Editing a nanobody against TsaE

The target was TsaE from Gemmatimonadota, a protein involved in making the tRNA modification threonylcarbamoyladenosine. Its sequence, possibly a single domain, was: MTEGELRDWGRRFGRSAHAPLLVTIAGELGAGKTTLVQALCAGYGVTEEVTSPTFALVHEYQAPRSPVHHLDLYRLERPDQLDEIGWDELVSARAVVLVEWPERAGDRLPAGHVTLSLQHLPDDPGRRLLYAGWHP

The starting binder was a 113-residue nanobody: QVQLVESGGGLVQPGRSLRLSCAASGYSIRRYIMAWYRQAPGKQRELVASISSGGSTNYADSVKGRFTISRDNGKNTVYLQMNSLKPEDTAVYYCNVRFSRYWGQGTQVTVSS

A model of the two together, with the target as the first chain:
């Protein structure tokens, strides 16, 4: 999947999404997570700039069907730190919730979410593998 | 680092008004949900009002119709207009970035005759 194909996929996914929805986005640094998040948000109707947040500060974007909450757990040291930001309320909100670096949350991810994962292709730096699934 | 500084508290008579300000520094508040909480002596901290990044507001039942939260993203500031103050509104008022660890130091509001 090229960058352009990744953006097209993300927009289609965003157009079909309905709140509440939790989406996790995994992948190595530089794997295209920001591109995928931006495309998903654009498809969902976000018109403002989408930038990488931090664990400590959840970004909120406006869209016609619901808000989008966007956070990045890269700097999360321990899963129990999620209690400090009201994690349980955040992930159950009537919104689309986008979580980058979800593995840092350990078992604090609720059941019933979409899992997206991006991997580099070793022999093709211009392409990515996107895995999409449902975690019951 | 985000820093939040509340101001505008004080001692006022019942029925009067106060306007609280929360000045933020370190980051633009444009993309965040901002909130006012209060804590009276011996009680738990409670949500008073919140305002989304798009300007949608929510209020505790005890303050609806009397308090108004607003934001000025250009000044990086959040306000709480408190009208028709009652003795029950006496508390320390805190500014907070929702879903974060960032809290202001608080400003005391005392409503007494």
């Amino acid at each position: 999947m090229t960058e352009g194909e990744l953006r097209d996929w993300g927009r289609r996914f965003g157009r079909s999404a309905h709140a509440p929805l939790l989406v996790t986005i995994a992948g190595e640094l530089g794997a295209g997570k920001t591109t995928l998040v931006q495309a998903l948000c654009a498809g969902y109707g976000v018109t403002e700039e989408v930038t990488s947040p931090t664990f400590a500060l959840v970004h909120e974007y406006q869209a016609p069907r619901s808000p989008v909450h966007h956070l990045d757990l890269y700097r999360l040291e321990r899963p129990d730190q999620l209690d400090e930001i009201g994690w349980d309320e955040l992930v159950s909100a009537r919104a689309v919730v986008l979580v980058e670096w979800p593995e840092r949350a350990g078992d604090r991810l609720p059941a019933g979410h979409v899992t997206l994962s991006l991997q580099h292709l070793p022999d093709d730096p211009g392409r990515r593998l996107l895995y999409a699934g449902w975690h019951p | 680092q985000v820093q939040l500084v509340e101001s505008g508290g004080g001692l006022v008579q019942p029925g009067r008004s106060l306007r609280l300000s929360c000045a933020a520094s370190g980051y633009s508040i444009r993309r965040y949900i901002m909130a006012w909480y209060r804590q009276a002596p011996g009680k738990q901290r409670e949500l008073v009002a919140s305002i989304s990044s798009g300007g949608s507001t929510n209020y505790a039942d005890s303050v609806k119709g009397r308090f108004t939260i607003s934001r000025d993203n250009g000044k990086n500031t959040v306000y709480l207009q408190m009208n028709s103050l009652k003795p029950e509104d006496t508390a320390v008022y805190y500014c907070n970035v929702r879903f974060s660890r960032y809290w202001g130091q608080g400003t005391q509001v005392t409503v007494s005759s």

Every structure and binding outcome here came from computation, and none from experiment. Residues are numbered sequentially along each chain, without an antibody numbering scheme.

The site on the target took in a loop carrying Ala56, Leu57 and Val58, the strand from His59 to Gln62, nearby Glu48 and Glu49, and helical residues including Glu84, Glu89 and Leu90. It offered both hydrophobic side chains and plenty of negative charge. Each trial edited the parent, meaning the best design up to that point.

In the first trial, the binder with Tyr32Met/Ser53Lys was predicted to bind less avidly than the parent. Its Tyr32, in CDR1, had rested against the target's Leu57, Val58 and His59, while Ser53, in CDR2, had hydrogen-bonded to Glu60 and Gln62. The variant could not be placed reliably, so its contacts offered no explanation.

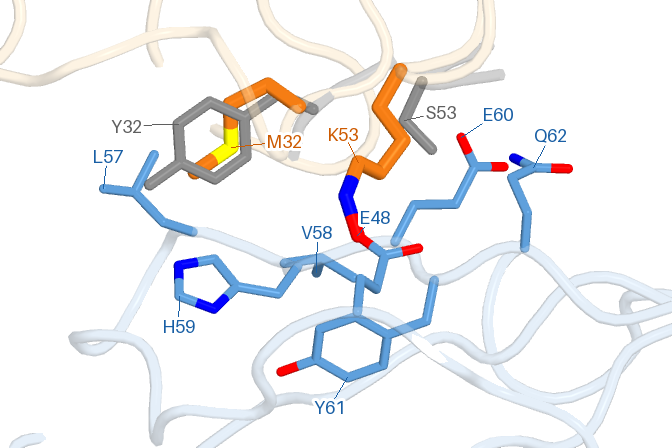
Tyr32Met/Ser53Lys near the target's Leu57 to Gln62, with old side chains gray, new ones orange and target residues blue. Each close-up shows one of several predicted models, with close polar atoms joined by dashes; the text goes by what most predictions agree on, which may be fewer bonds.

Tyr27Phe/Tyr32Leu produced much tighter predicted binding and became the parent. In CDR1, position 27 lost its steady contact with the target's Leu57, and Leu32 kept only Leu57 of the tyrosine's partners. Leucine against leucine is a natural hydrophobic pairing, but the thinner contacts did not explain so large a gain.

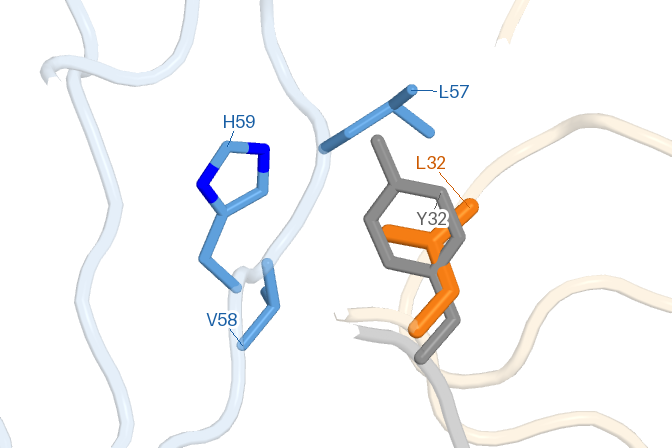
Tyr32Leu beside the target's Leu57, Val58 and His59.

With that new baseline, Ile33Val/Ser53Thr raised predicted affinity and was carried forward. The binder's Val33 lay against the target's Glu60, as isoleucine had. Thr53 retained a hydroxyl and hydrogen bonds to Glu60 and Gln62, though it lost the bond to the Glu60 backbone. A subtly better fit was plausible, but neither edit could be credited alone.

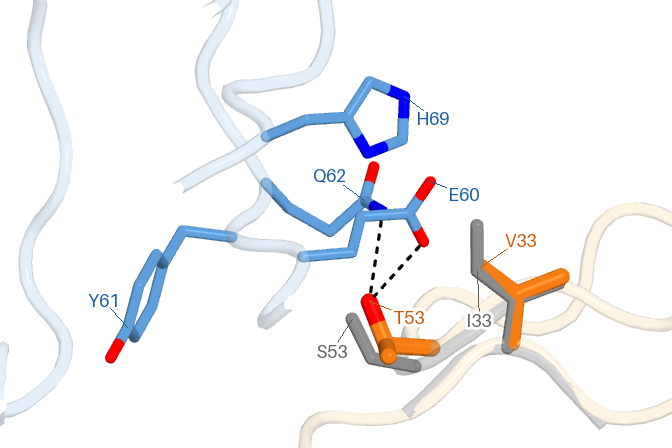
Ile33Val/Ser53Thr with the target's Glu60, Tyr61, Gln62 and His69.

Phe99Gln made for a far worse binder in the prediction. Phe99, in CDR3, had nestled against the target's Val58, Glu89 and Leu90, and with glutamine no dependable pose emerged. A polar amide was presumably a poor substitute for a ring covering hydrophobic surface.

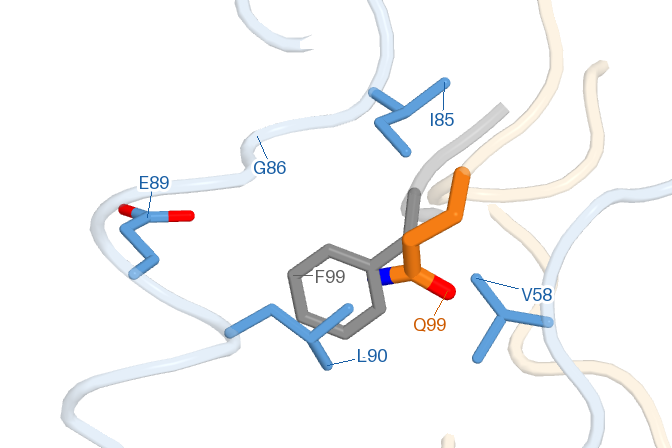
Phe99Gln near the target's Val58, Glu89 and Leu90.

For the Phe99Asn/Ser100Gly variant, the computed strength of binding shrank sharply. Again the binder's position was uncertain. Its Ser100 had only brushed the target's Leu57, Glu84 and Ile85, so losing the ring was the likelier cause, although glycine could also have loosened the loop.

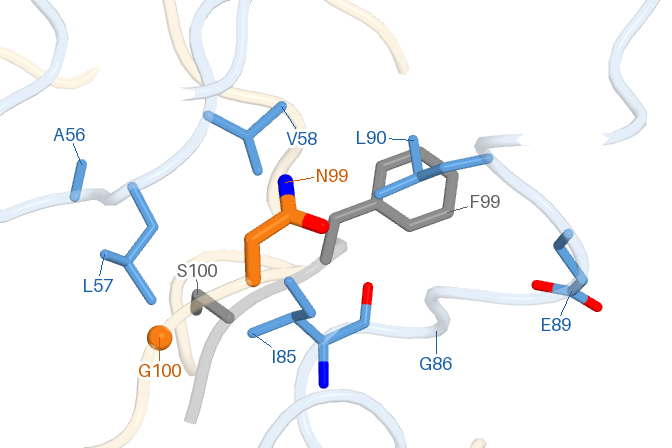
Phe99Asn/Ser100Gly near the target's Leu57, Val58, Ile85 and Leu90.

The Leu32Ala/Gly54Asp variant's predicted engagement with the target faded. Ala32 gave up the target's Leu57 and merely grazed Val58, while the binder's Phe27 and Val97 picked up Leu57 and its Tyr102 lost Phe55. Asp54, in CDR2, met the target's Gln62 but brought negative charge near Glu60. Either the shorter side chain or the added charge could have hurt.

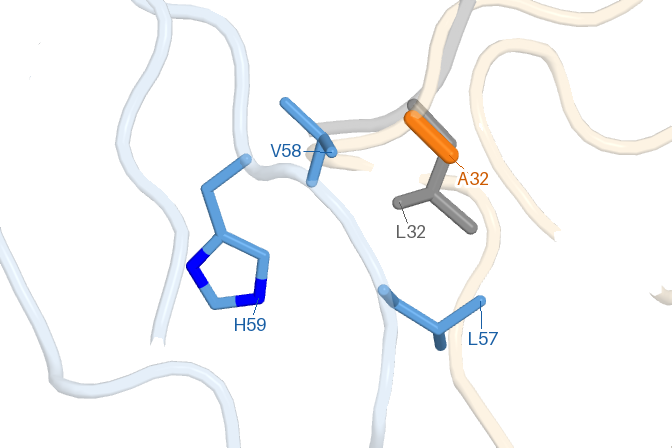
Leu32Ala beside the target's Leu57, Val58 and His59.

The binder with Gly54Arg/Tyr102Phe was expected to bind far less avidly than the parent. Arg54 leaned on the target's Gln62, which glycine had hardly reached, but formed no salt bridge. In CDR3, Phe102 held Leu57 and lost the tyrosine's contact with Phe55. The hydroxyl may have mattered, or the CDR2 turn may have needed glycine's flexibility.

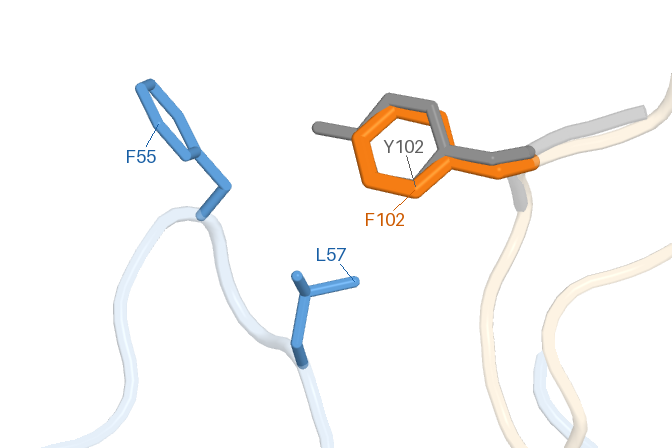
Tyr102Phe beside the target's Phe55 and Leu57.

Ser52Arg/Thr53Pro produced much looser binding in the model. Arg52 gained a salt bridge to the target's Glu60, which serine had scarcely touched. Pro53 stayed against Glu60 but, lacking both a hydroxyl and a backbone NH, lost the hydrogen bonds to Glu60 and Gln62. The new charge pair apparently could not compensate.

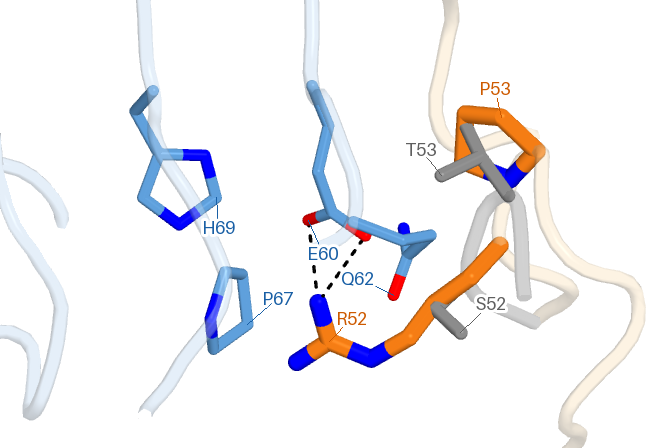
Ser52Arg/Thr53Pro near the target's Glu60 and Gln62.

Thr53Ile lowered predicted affinity steeply. Isoleucine kept the hydrogen bond from the binder's backbone to the target's Glu60 and lay against Glu60, Tyr61 and Gln62, yet the side-chain hydrogen bonds vanished. This single edit suggested that a small hydroxyl was worth more here than extra hydrophobic contact.

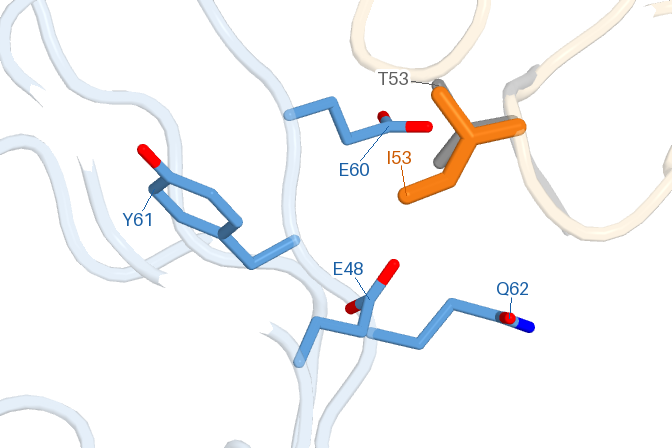
Thr53Ile with the target's Glu60, Tyr61 and Gln62.

Arg31Asp/Leu32Ile made for a worse predicted binder. In CDR1, Arg31 had formed a salt bridge with the target's Glu48, and aspartate put a like charge there instead. Contacts with His59 and Tyr61 and the backbone pairing with Glu60 survived, and Ile32 still met Leu57. Repulsion was therefore the likelier culprit.

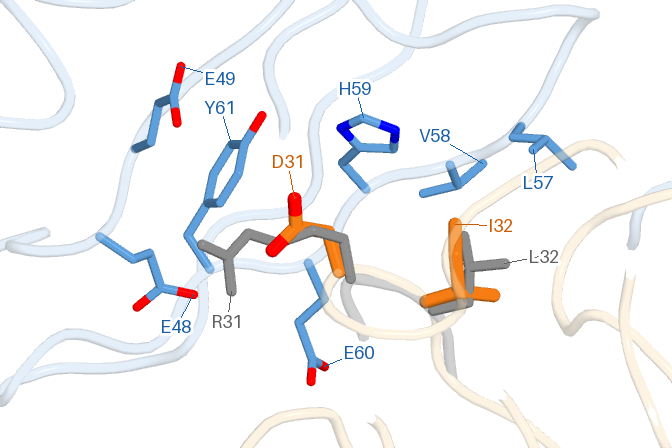
Arg31Asp/Leu32Ile near the target's Glu48, Leu57, His59 and Tyr61.

For the Phe27Tyr variant, the modelled strength of binding grew, and it became the parent. The restored tyrosine settled against the target's Leu57 and hydrogen-bonded to His59, something phenylalanine cannot do. The binder's Val2 also met Leu57 and Thr53 regained its bond to the Glu60 backbone, while Tyr102 left Phe55. In hindsight, the second trial's gain probably came from Leu32.

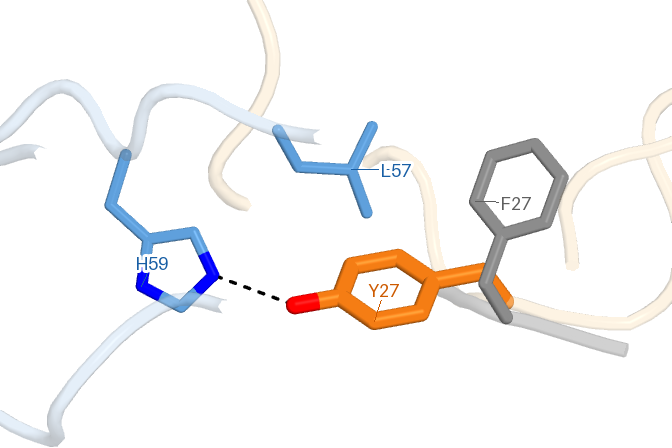
Phe27Tyr beside the target's Leu57 and His59.

The Arg31Gly/Phe99Tyr variant's engagement was predicted to weaken. Gly31 preserved the backbone pairing with the target's Glu60 but lost Glu48, Glu49, His59 and Tyr61. Tyr99 kept Val58 and Leu90 while losing Glu89. With contacts lost at both positions, the cost could not be divided between them.

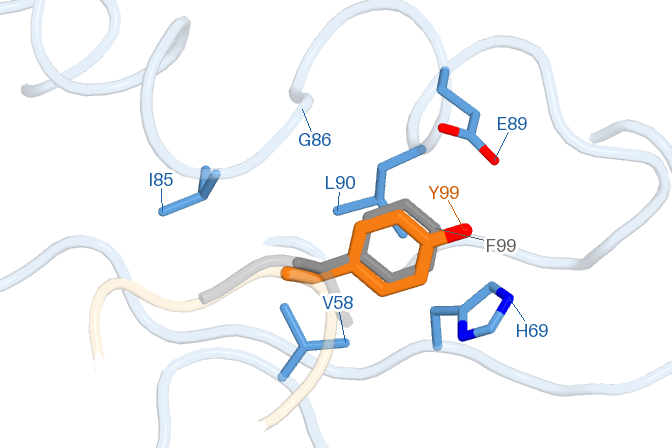
Phe99Tyr near the target's Val58, Glu89 and Leu90.

The binder with Leu32Ile/Val97Ala was expected to bind about as avidly as the parent, which was retained. Ile32 maintained contact with the target's Leu57, and position 97 in CDR3 only skimmed it, before and after. The binder's Val2 shifted from Leu57 to Phe55, Tyr102 gained contact and a hydrogen bond with Phe55, and Thr53 lay less closely against Glu60. Isoleucine seemed an acceptable stand-in, at least in this pairing.

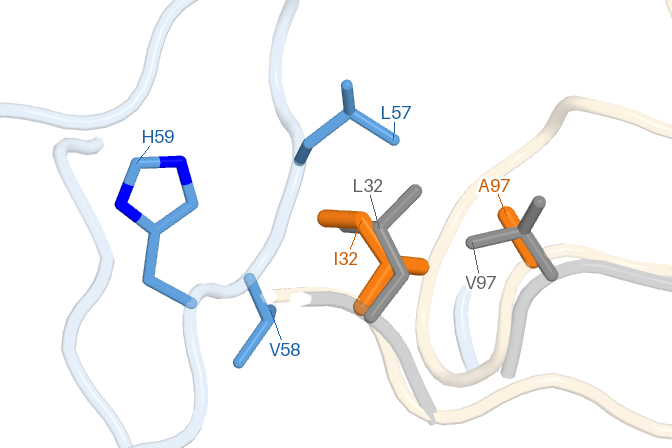
Leu32Ile/Val97Ala near the target's Leu57, Val58 and His59.

Leu32Val produced looser predicted binding. Valine lost the target's Leu57 and made only glancing contact with Val58 and His59. Like alanine earlier, it was probably too short to bridge the gap that leucine and isoleucine spanned.

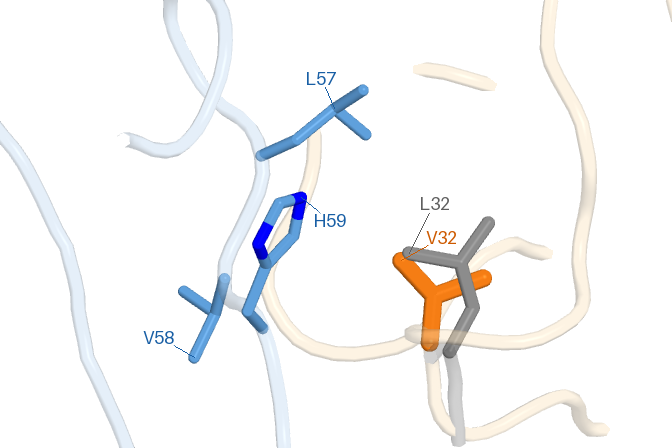
Leu32Val beside the target's Leu57, Val58 and His59.

Arg31His/Arg101Lys kept predicted affinity near baseline, and the parent stayed. His31 lost the salt bridge to the target's Glu48 and the hydrogen bond to the Glu49 backbone, but still lay against Glu48, His59 and Tyr61 and paired with Glu60. In CDR3, Arg101 had drifted from its starting salt bridge with Glu84, and lysine was equally peripheral. Covering the surface at position 31 thus seemed more important than a positive charge.

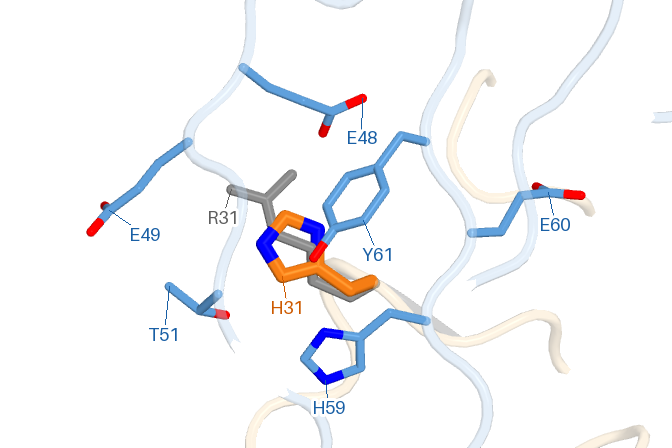
Arg31His with the target's Glu48, Glu49, His59 and Tyr61.

Ser100Met made for a far worse binder by prediction. Methionine touched the target as lightly as serine had, but its surroundings changed. The binder's Phe99 gained the target's His69 and a backbone hydrogen bond with Gly86, and Val97 met Leu57, while Val2 and Tyr102 both lost Leu57. The bulkier residue may have pushed CDR3 into a less favorable seat.

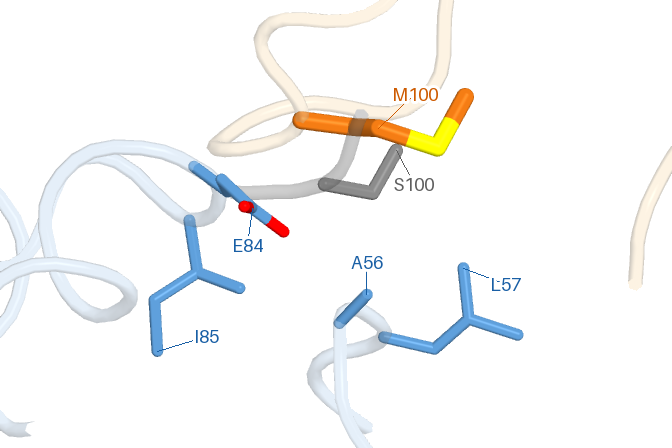
Ser100Met near the target's Ala56, Leu57, Glu84 and Ile85.

For the Phe99Thr/Arg101His variant, the computed strength of binding fell a long way. Thr99 touched the target's Val58 and Ile85 but lost Glu89 and Leu90, while His101 came against Gln81 and Glu84. Farther away, the binder's Val2 lost Leu57, Arg31 its salt bridge, and Thr53 its bond to the Glu60 backbone. Removing the ring may have unsettled the whole interface, though histidine could have contributed.

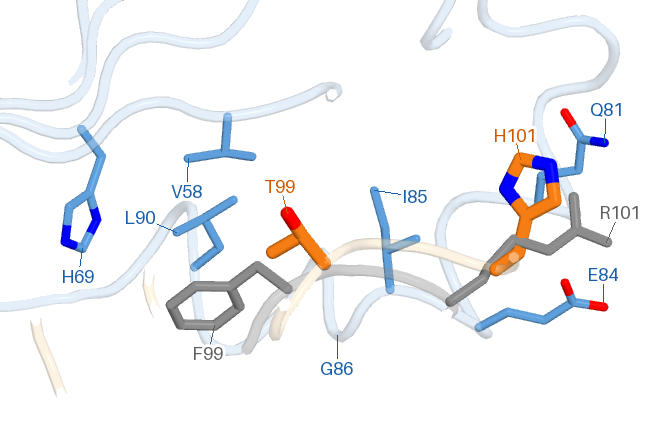
Phe99Thr/Arg101His near the target's Val58, Gln81, Glu84, Ile85 and Leu90.

The best design overall came from the eleventh trial and differed from the start by Tyr32Leu/Ile33Val/Ser53Thr. It had a confidently modelled interface and was predicted to bind far better than the starting nanobody. Its sequence was: QVQLVESGGGLVQPGRSLRLSCAASGYSIRRLVMAWYRQAPGKQRELVASISTGGSTNYADSVKGRFTISRDNGKNTVYLQMNSLKPEDTAVYYCNVRFSRYWGQGTQVTVSS

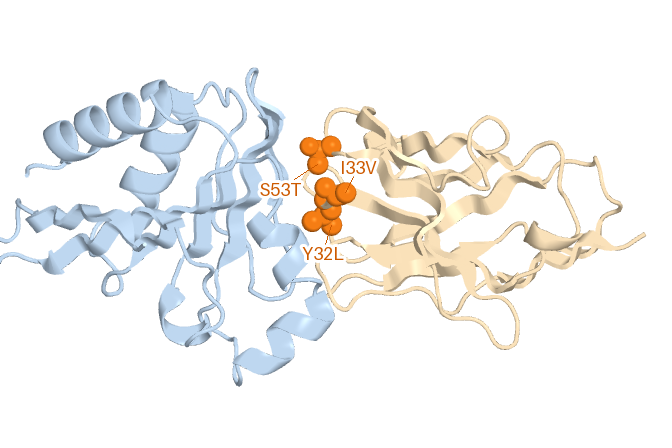
The final complex, with the target pale blue, the binder pale orange and side chains that differ from the start as orange spheres.

The predictions favored a binder with phenylalanine at 99 covering the target's Val58 and Leu90, next to Arg98 paired with Glu89. Around the target's Leu57, they favored Val2 and Tyr102 alongside leucine, or perhaps isoleucine, at 32, and a tyrosine at 27 able to hydrogen-bond to His59. Along the target's strand, they favored arginine or histidine at 31 against His59 and Tyr61, valine at 33, and a small hydroxyl at 53, with threonine in the best design, bonding to Glu60 and Gln62.

They argued against polar, nonaromatic residues at 99, short side chains at 32, losing the hydroxyl at 53, bulk at 100, and negative charge facing the target's Glu48. Replacing the binder's Gly54 also looked risky, though it was never tested alone. Acidic as the site was, no variant that added positive charge improved the predicted binding.